The target is the aspartate/glutamate leucyltransferase of Stenotrophomonas maltophilia.

Target sequence: MAIHGDRDDELRLFQTGEHPCGYWSDRVARDLVLDPHDRRLGGLYPLALSWGFRRSGDLVYRPHCAHCQACVAVRIPVARFAPDRSQRRCAARNEDLEVRITAATARDDLFALYHRYLTHRHANGGMDDHGPHEFEQFLIGSWSHTRFMEMRLPGHDGQPSQLLGVAVTDVTEHGLSAVYTFFDPDHAARGLGTFAILQQIEWARREGLPHVYLGYWIRGHQKMDYKRRYRPLEAYDGRRWHDFDDELDGR

Starting minibinder sequence: MLSPHQVIAIFAAYISFMQRSGGGRDKEILRKFLEQLLFYLEKALKKKDDPELRRMREEVKRMLEELR

The predicted pose of the binder on its target:
């Protein structure tokens, strides 16, 4: 949605040209993007989340594809959330982990874990070749209230704790946004992606926040379809949030 | 996470957007974003040669020369 007025009072945004879709290799995409130099971005961001936008660094964007409706913004209503049996087992399996909420910074151990995660995720194929520049630019914002939720195996016998995973999380008055989660591939059996979301829900509950925003659910997509398993779930249709419908949403 | 082509498309569109709304200060901001766009274009071209991206890279280089 474009909003116009004088320079200081207007919401400023622009549309990209067509580009290859990042999720489906044979589709084209377009995005709407809020002006990255608008000094009001920090104040607007919680509303932008409710309008289906996401953050990557200082960029606040949403899909605006001409011929595709597959990307569905979803959020968890925290007060109503109830974990299923598999999610309860995941929480129990990770009871030995320390969860530590820290400032978003470009520490070497954080980047090393990020790099290992991306390399494993894209093994034997093209990979996102993110160096420290992209890490700082896209995971750490200049105006966002971003925290790193670190999942650590506690130290013992004088050894330091071991970083197993990080959930990049934005804190807003309207809820938490799960921006991106990365973890040690050698500990994949723990289900750290699921554990991170469960911990973000508990974090939102402790802070009295109503939602955890999960970004886009994409029907049948290997990396995006899992979001439908958190229940109840709400989906954005471009005008309002409604209870997620396995049959109708994302068609 | 933004794909490489998505990043390029966003920066290219923003440069056009900024030029339509520009002022004196906008030269330094424009130069910084052109440098960012050039960085991502060079990275993408290193992985896969693309005539459209090559044309964009040369245009970006020209614009940077004009800004000095």
């Amino acid at each position: 949605m474009a909003i116009h007025g004088d320079r200081d009072d207007e919401l400023r945004l622009f549309q990209t040209g067509e580009h290859p879709c990042g999720y489906w290799s044979d589709r084209v995409a377009r995005d709407l993007v809020l002006d990255p130099h608008d000094r009001r971005l920090g104040g607007l961001y919680p509303l932008a989340l409710s309008w289906g936008f996401r953050r990557s660094g200082d960029l606040v964007y949403r899909p605006h594809c001409a011929h595709c409706q597959a990307c569905v913004a979803v959020r968890i209503p925290v007060a109503r959330f109830a974990p299923d049996r598999s999610q309860r087992r995941c929480a129990a399996r990770n009871e030995d982990l320390e969860v530590r909420i820290t400032a978003a910074t470009a520490r070497d151990d954080l980047f090393a874990l990020y790099h290992r995660y991306l390399t494993h995720r894209h093994a034997n194929g093209g990979m996102d070749d993110h160096g420290p520049h992209e890490f700082e630019q896209f995971l750490i914002g200049s105006w966002s209230h971003t925290r790193f939720m670190e999942m650590r195996l506690p130290g013992h016998d004088g050894q330091p704790s071991q970083l197993l995973g990080v959930a990049v999380t934005d804190v807003t008055e309207h809820g938490l946004s799960a921006v991106y989660t990365f973890f040690d591939p050698d500990h994949a059996a723990r289900g750290l992606g699921t554990f991170a979301i469960l911990q973000q829900i508990e974090w939102a509950r402790r802070e009295g926040l109503p939602h955890v925003y999960l970004g886009y659910w994409i029907r049948g997509h290997q990396k995006m379809d899992y979001k439908r398993r958190y229940r109840p779930l709400e989906a954005y249709d471009g005008r309002r949030w409604h209870d997620f419908d396995d049959e109708l949403d994302g068609r | 996470m933004l794909s490489p082509h998505q990043v390029i498309a966003i920066f290219a569109a923003y440069i056009s957007f900024m030029q339509r709304s520009g002022g004196g200060r906008d030269k330094e901001i424009l130069r910084k974003f052109l440098e960012q766009l050039l960085f991502y274009l060079e990275k993408a071209l290193k992985k896969k040669d693309d005539p459209e991206l090559r044309r964009m890279r040369e245009e970006v280089k020209r614009m940077l020369e004009e800004l000095r």

All structures and binding effects described here are computed predictions, not measurements.

Trial 1 changes the binder from V to R at position 7 and K to R at position 43, and scores far below the starting design, its parent. In binder helix 1, R7 meets target F138 as the valine does. In helix 2, R43 keeps the lysine's salt bridge to target E134 and hydrogen bond to the backbone of target D129. Binder M1, however, loses target L139. The likelier culprit is R7, a long, charged side chain at a small hydrophobic contact.

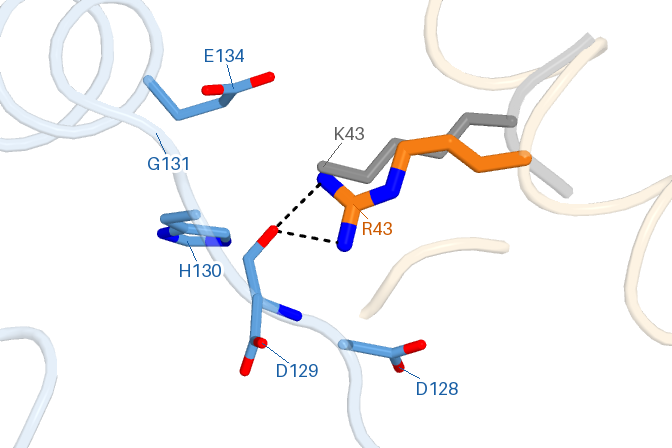
K to R at binder position 43, with the old side chain gray, the new one orange, and target residues including D129 and E134 blue. Here and below, any dashes link polar atoms that lie close in one sampled model; some don't hold up in repeat predictions, and the text doesn't count them.

Trial 2, I to F at position 10 with K to R at position 47, is disfavored by the calculation. Binder I10 rests against target F14, T16, V33 and L59. The ring gives up F14 and reaches target Y61 and D31, while binder Q6 loses its packing against D31. Binder R47 gains target M127 and a salt bridge to D128, which looks helpful, so a poor fit of the larger ring may explain the loss.

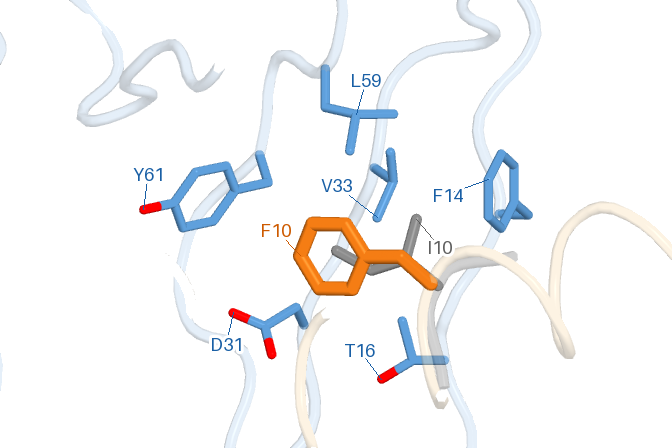
I to F at binder position 10, among target F14, T16, D31, V33, L59 and Y61.

Trial 3 combines Y to N at position 40 with K to R at position 43, and predicted affinity is much lower. Binder Y40 lies against target E134, Q137 and F138 and hydrogen-bonds to Q137, whereas the short asparagine finds no lasting partner. R43 loses the lysine's links to target D129 and E134, only grazing H130, and binder M1 and V7 lose contacts too. Removing the tyrosine probably loosens this whole region.

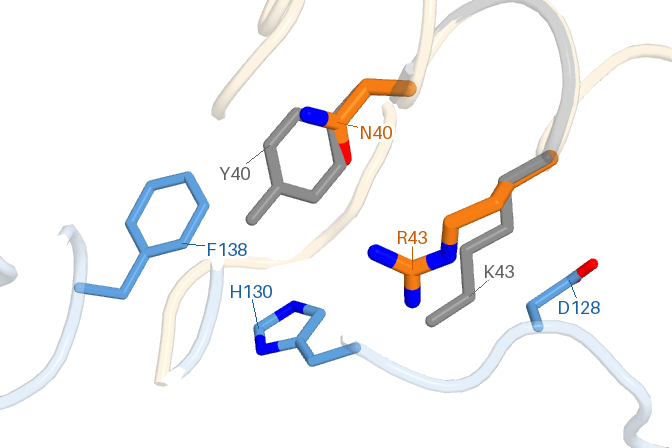
Y to N at binder position 40 and K to R at position 43, with the old binder overlaid on the new pose near target D128, H130 and F138.

Trial 4 introduces F to Y at position 17 and F to Y at position 39, and is predicted to be advantageous. Binder Y17 stays against target F14 and D35 but leaves R12. Binder Y39 keeps the ring's contacts with target H133 and E134 and adds a hydrogen bond to E134. A hydroxyl suits that acidic neighbor and plausibly helps, although neither replacement is tested alone. Both are carried into the new parent.

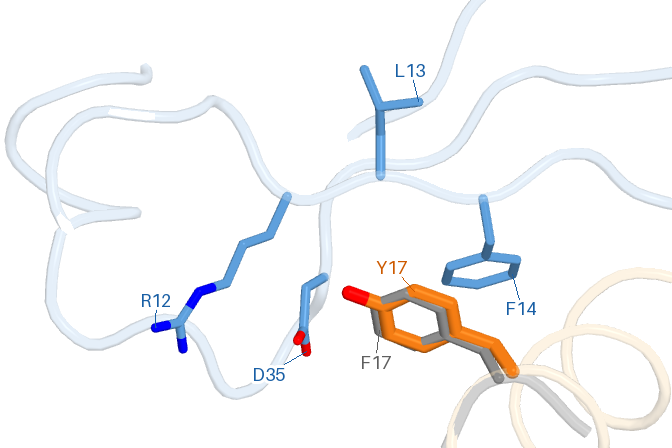
F to Y at binder position 17, beside target R12, L13, F14 and D35.

In trial 5, H to D at position 5 and V to H at position 7 are predicted to be severely damaging. The new side chains keep their respective target partners, P20 and F138. Elsewhere, binder Y17 gains a hydrogen bond to target D35, but packing is lost between binder M1, Y14 and Y39 and target L139, D35 and H133, respectively. As in trial 1, a larger, more polar residue at position 7 may unsettle the interface.

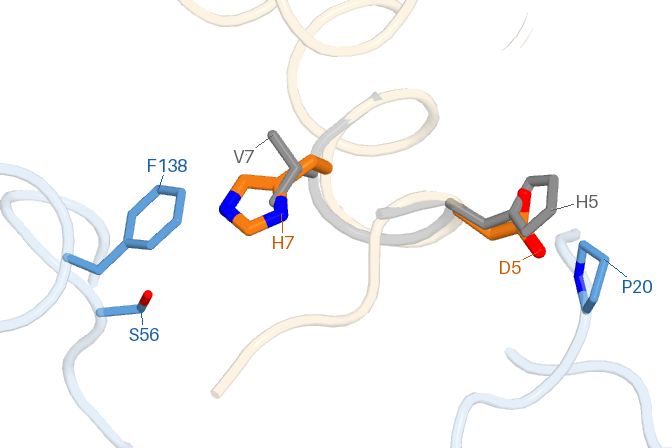
H to D at binder position 5 and V to H at position 7, with target P20, S56 and F138.

Trial 6 pairs S to N at position 3 with A to L at position 9 and scores far below the parent. Binder S3 only brushes target G22, while A9 sits against target T16 and H19. Leucine may be too large for that space, but the variant cannot be placed reliably on the target, so there are no new contacts to check this against.

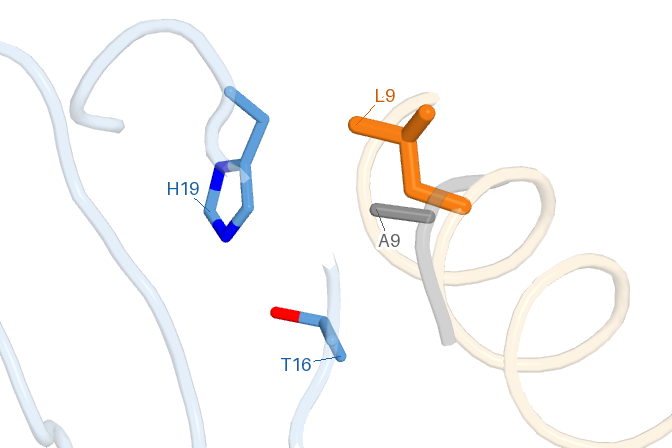
A to L at binder position 9, with target T16 and H19.

Trial 7, L to F at position 2 and A to V at position 9, is strongly disfavored by the calculation. Binder F2 adds target L59 to the leucine's partners S56, Y61 and F138, and V9 adds target G17. Meanwhile, binder Q6 and I10 lose packing against target D31 and V33, and binder K47 loses its salt bridge to target D128. The extra bulk may prop helix 1 away from the target's strands.

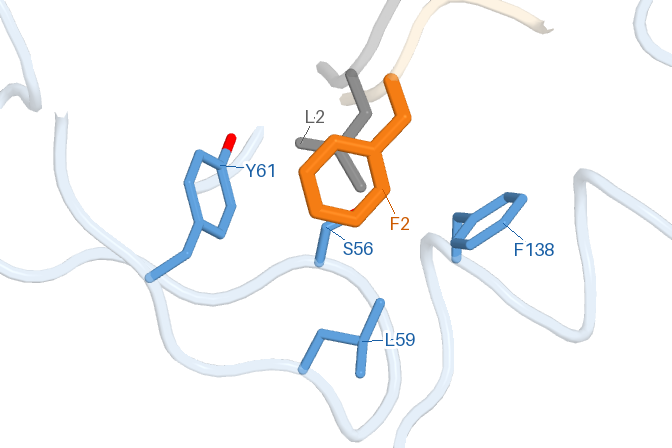
L to F at binder position 2, among target S56, L59, Y61 and F138.

With M to I at position 1 and Y to Q at position 39, trial 8 has much lower predicted affinity. Isoleucine retains the methionine's contacts with target M127, L139 and Y180. Glutamine loses the tyrosine's hold on target H133 and E134, and neighboring binder Y40 lets go of target E134 and Q137. This suggests that the ring at position 39 helps seat helix 2.

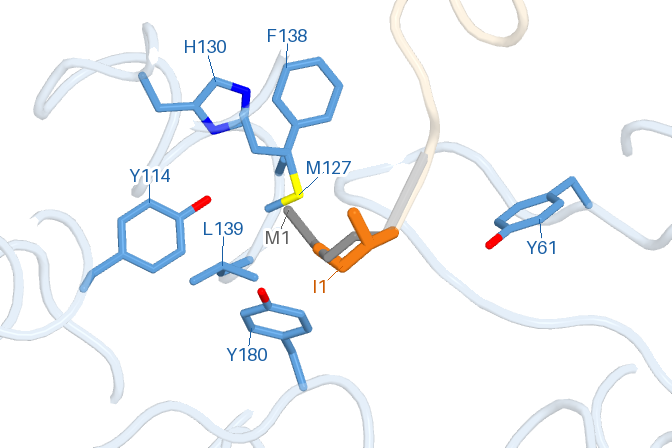
M to I at binder position 1, with target residues including M127, L139 and Y180.

Trial 9 makes S to T at position 21 and F to Y at position 33, and scores above the parent. Neither residue at position 21 steadily touches the target. Binder Y33 keeps the ring against target P36 and H37 and adds a hydrogen bond to H37, which binder Y14 now also contacts. Binder K47 switches its salt bridge from target D128 to D129. The new hydroxyl is the more plausible contributor, though it is not isolated. Both replacements join the parent.

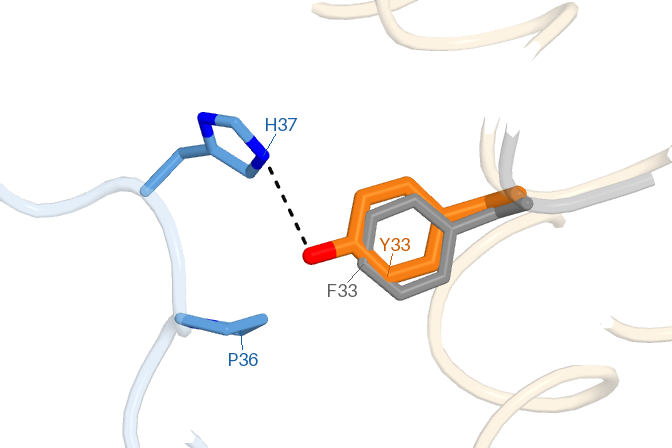
F to Y at binder position 33, beside target P36 and H37.

Trial 10, M to G at position 1 with V to H at position 7, is predicted to be damaging. Having no side chain, glycine gives up target M127, L139 and Y180. H7 still meets target F138, but binder L2 no longer does, and binder Q6 loses its hydrogen bond to target D31. Either replacement could be responsible.

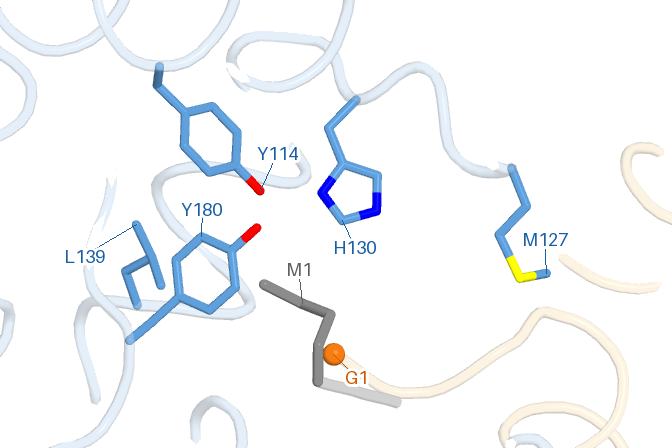
M to G at binder position 1, near target Y114, M127, H130, L139 and Y180.

In trial 11, A to G at position 13 and K to R at position 43 score about level with the parent, which is retained. Binder A13 contacts target F14 and T16; glycine only skims F14, and binder I10 loses that residue. R43 preserves the links to target D129 and E134. Arginine thus seems acceptable here, pointing to positions 7 and 40 as the trouble in trials 1 and 3.

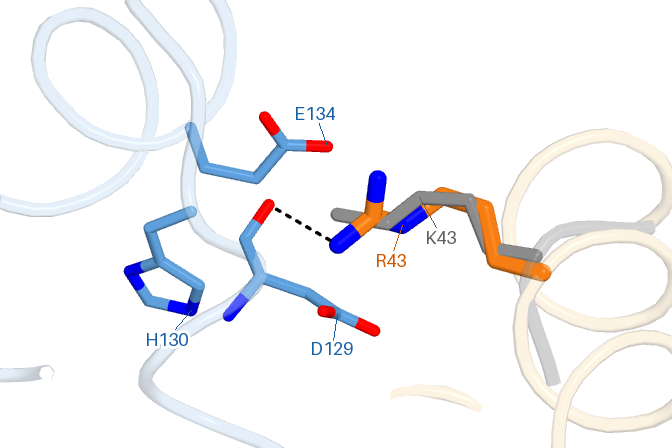
K to R at binder position 43, with target D129, H130 and E134.

Trial 12 brings H to D at position 5 and I to L at position 29, which are predicted to be tolerated, without gain, and are not kept. The side chains still meet target P20 and H37, respectively, although binder Q6 loses packing against target D31. Tolerance of D5 strengthens the case against H7 in trial 5.

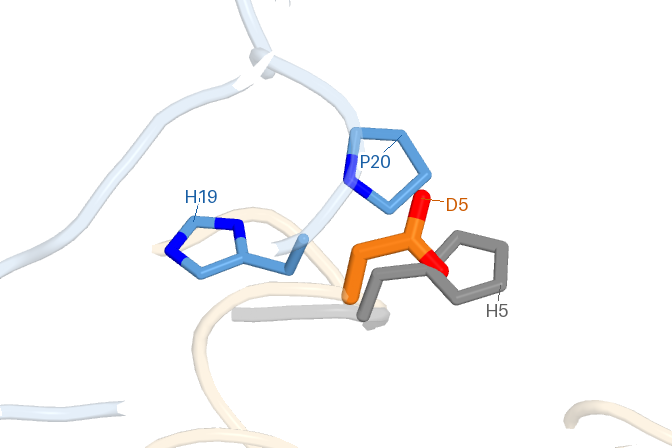
H to D at binder position 5, beside target H19 and P20.

Trial 13, P to R at position 4 and K to H at position 32, leaves predicted affinity about unchanged, so the parent stands. R4 keeps the proline's contact with target G126 and adds a salt bridge to D129, while H32 loses a glancing contact with target H37. The bridge may add little because binder K43 and K47 already engage that aspartate.

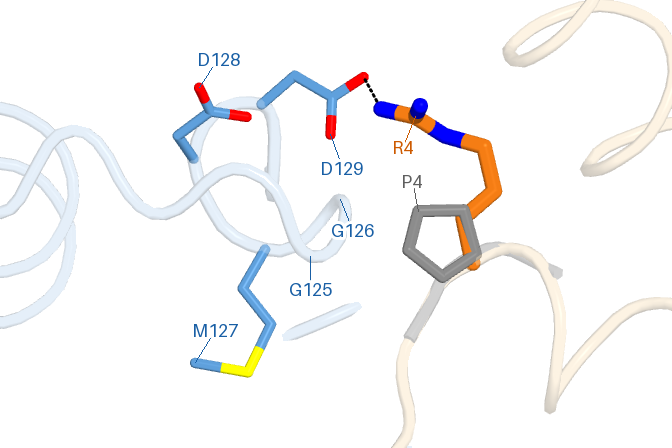
P to R at binder position 4, alongside target G125 through D129.

Trial 14 couples S to R at position 16 with I to L at position 29; the pair is neither favored nor disfavored by the calculation and is set aside. R16 just reaches target G17, where serine has no steady partner, and L29 keeps target H37. Binder K47 trades target D129 for D128, so the interface changes little.

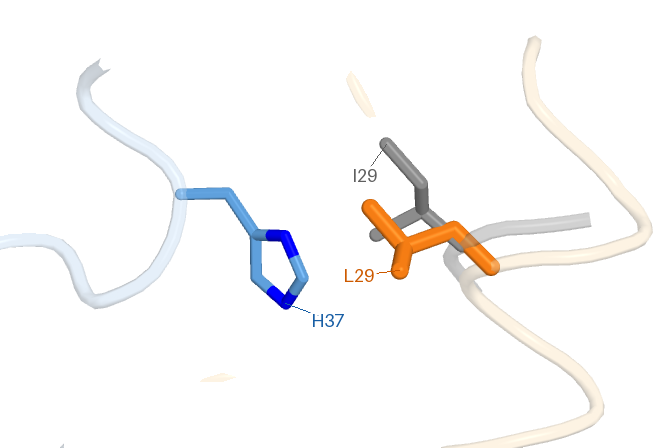
I to L at binder position 29, beside target H37.

In trial 15, M to I at position 1 and Y to I at position 17 score below the parent. I1 keeps the methionine's partners and adds target Y114. I17 holds target F14 but loses D35, and binder L2, Q6 and A13 lose packing against target F138, D31 and T16, respectively. The missing ring may matter, but so may a branched residue at the N-terminus.

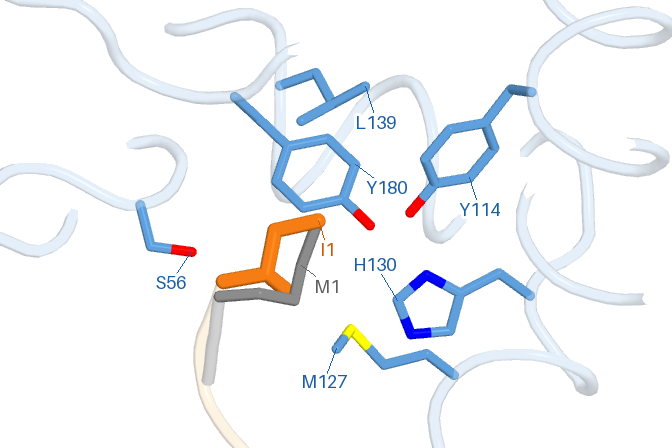
M to I at binder position 1, with target residues including Y114, M127, L139 and Y180.

The best design comes from trial 9 and scores far above the start. It carries F to Y at positions 17, 33 and 39, and S to T at position 21.

Final sequence: MLSPHQVIAIFAAYISYMQRTGGGRDKEILRKYLEQLLYYLEKALKKKDDPELRRMREEVKRMLEELR

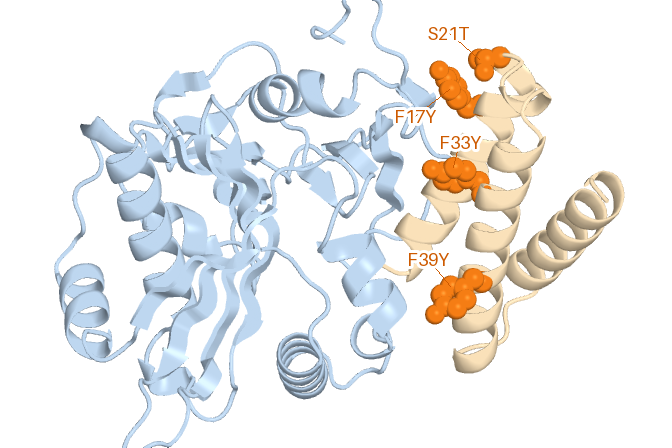
The final complex, with the target pale blue, the binder pale orange, and side chains that differ from the start as orange spheres.

The predictions favor a binder whose N-terminus and first helix fit closely, with M1 against target M127, L139 and Y180, L2 and V7 against target F138, a small A9 against target T16 and H19, and an aliphatic I10 on the target's strands. Binder Q6 and Y14 supply hydrogen bonds to target D31 and D35. Where a ring lies beside a polar target residue, tyrosine appears to suit: binder Y17 touches target D35, and binder Y33, Y39 and Y40 hydrogen-bond to target H37, E134 and Q137, respectively. Lysine or arginine at binder position 43 complements the acidic patch around target D129 and E134.

Binder positions 4, 5, 13, 16, 29 and 32 accept the replacements tried. Although paired replacements leave individual effects uncertain, the predictions argue against added bulk at positions 2, 9 and 10, large polar residues at 7, replacing M1, and removing the rings at 17, 39 or 40.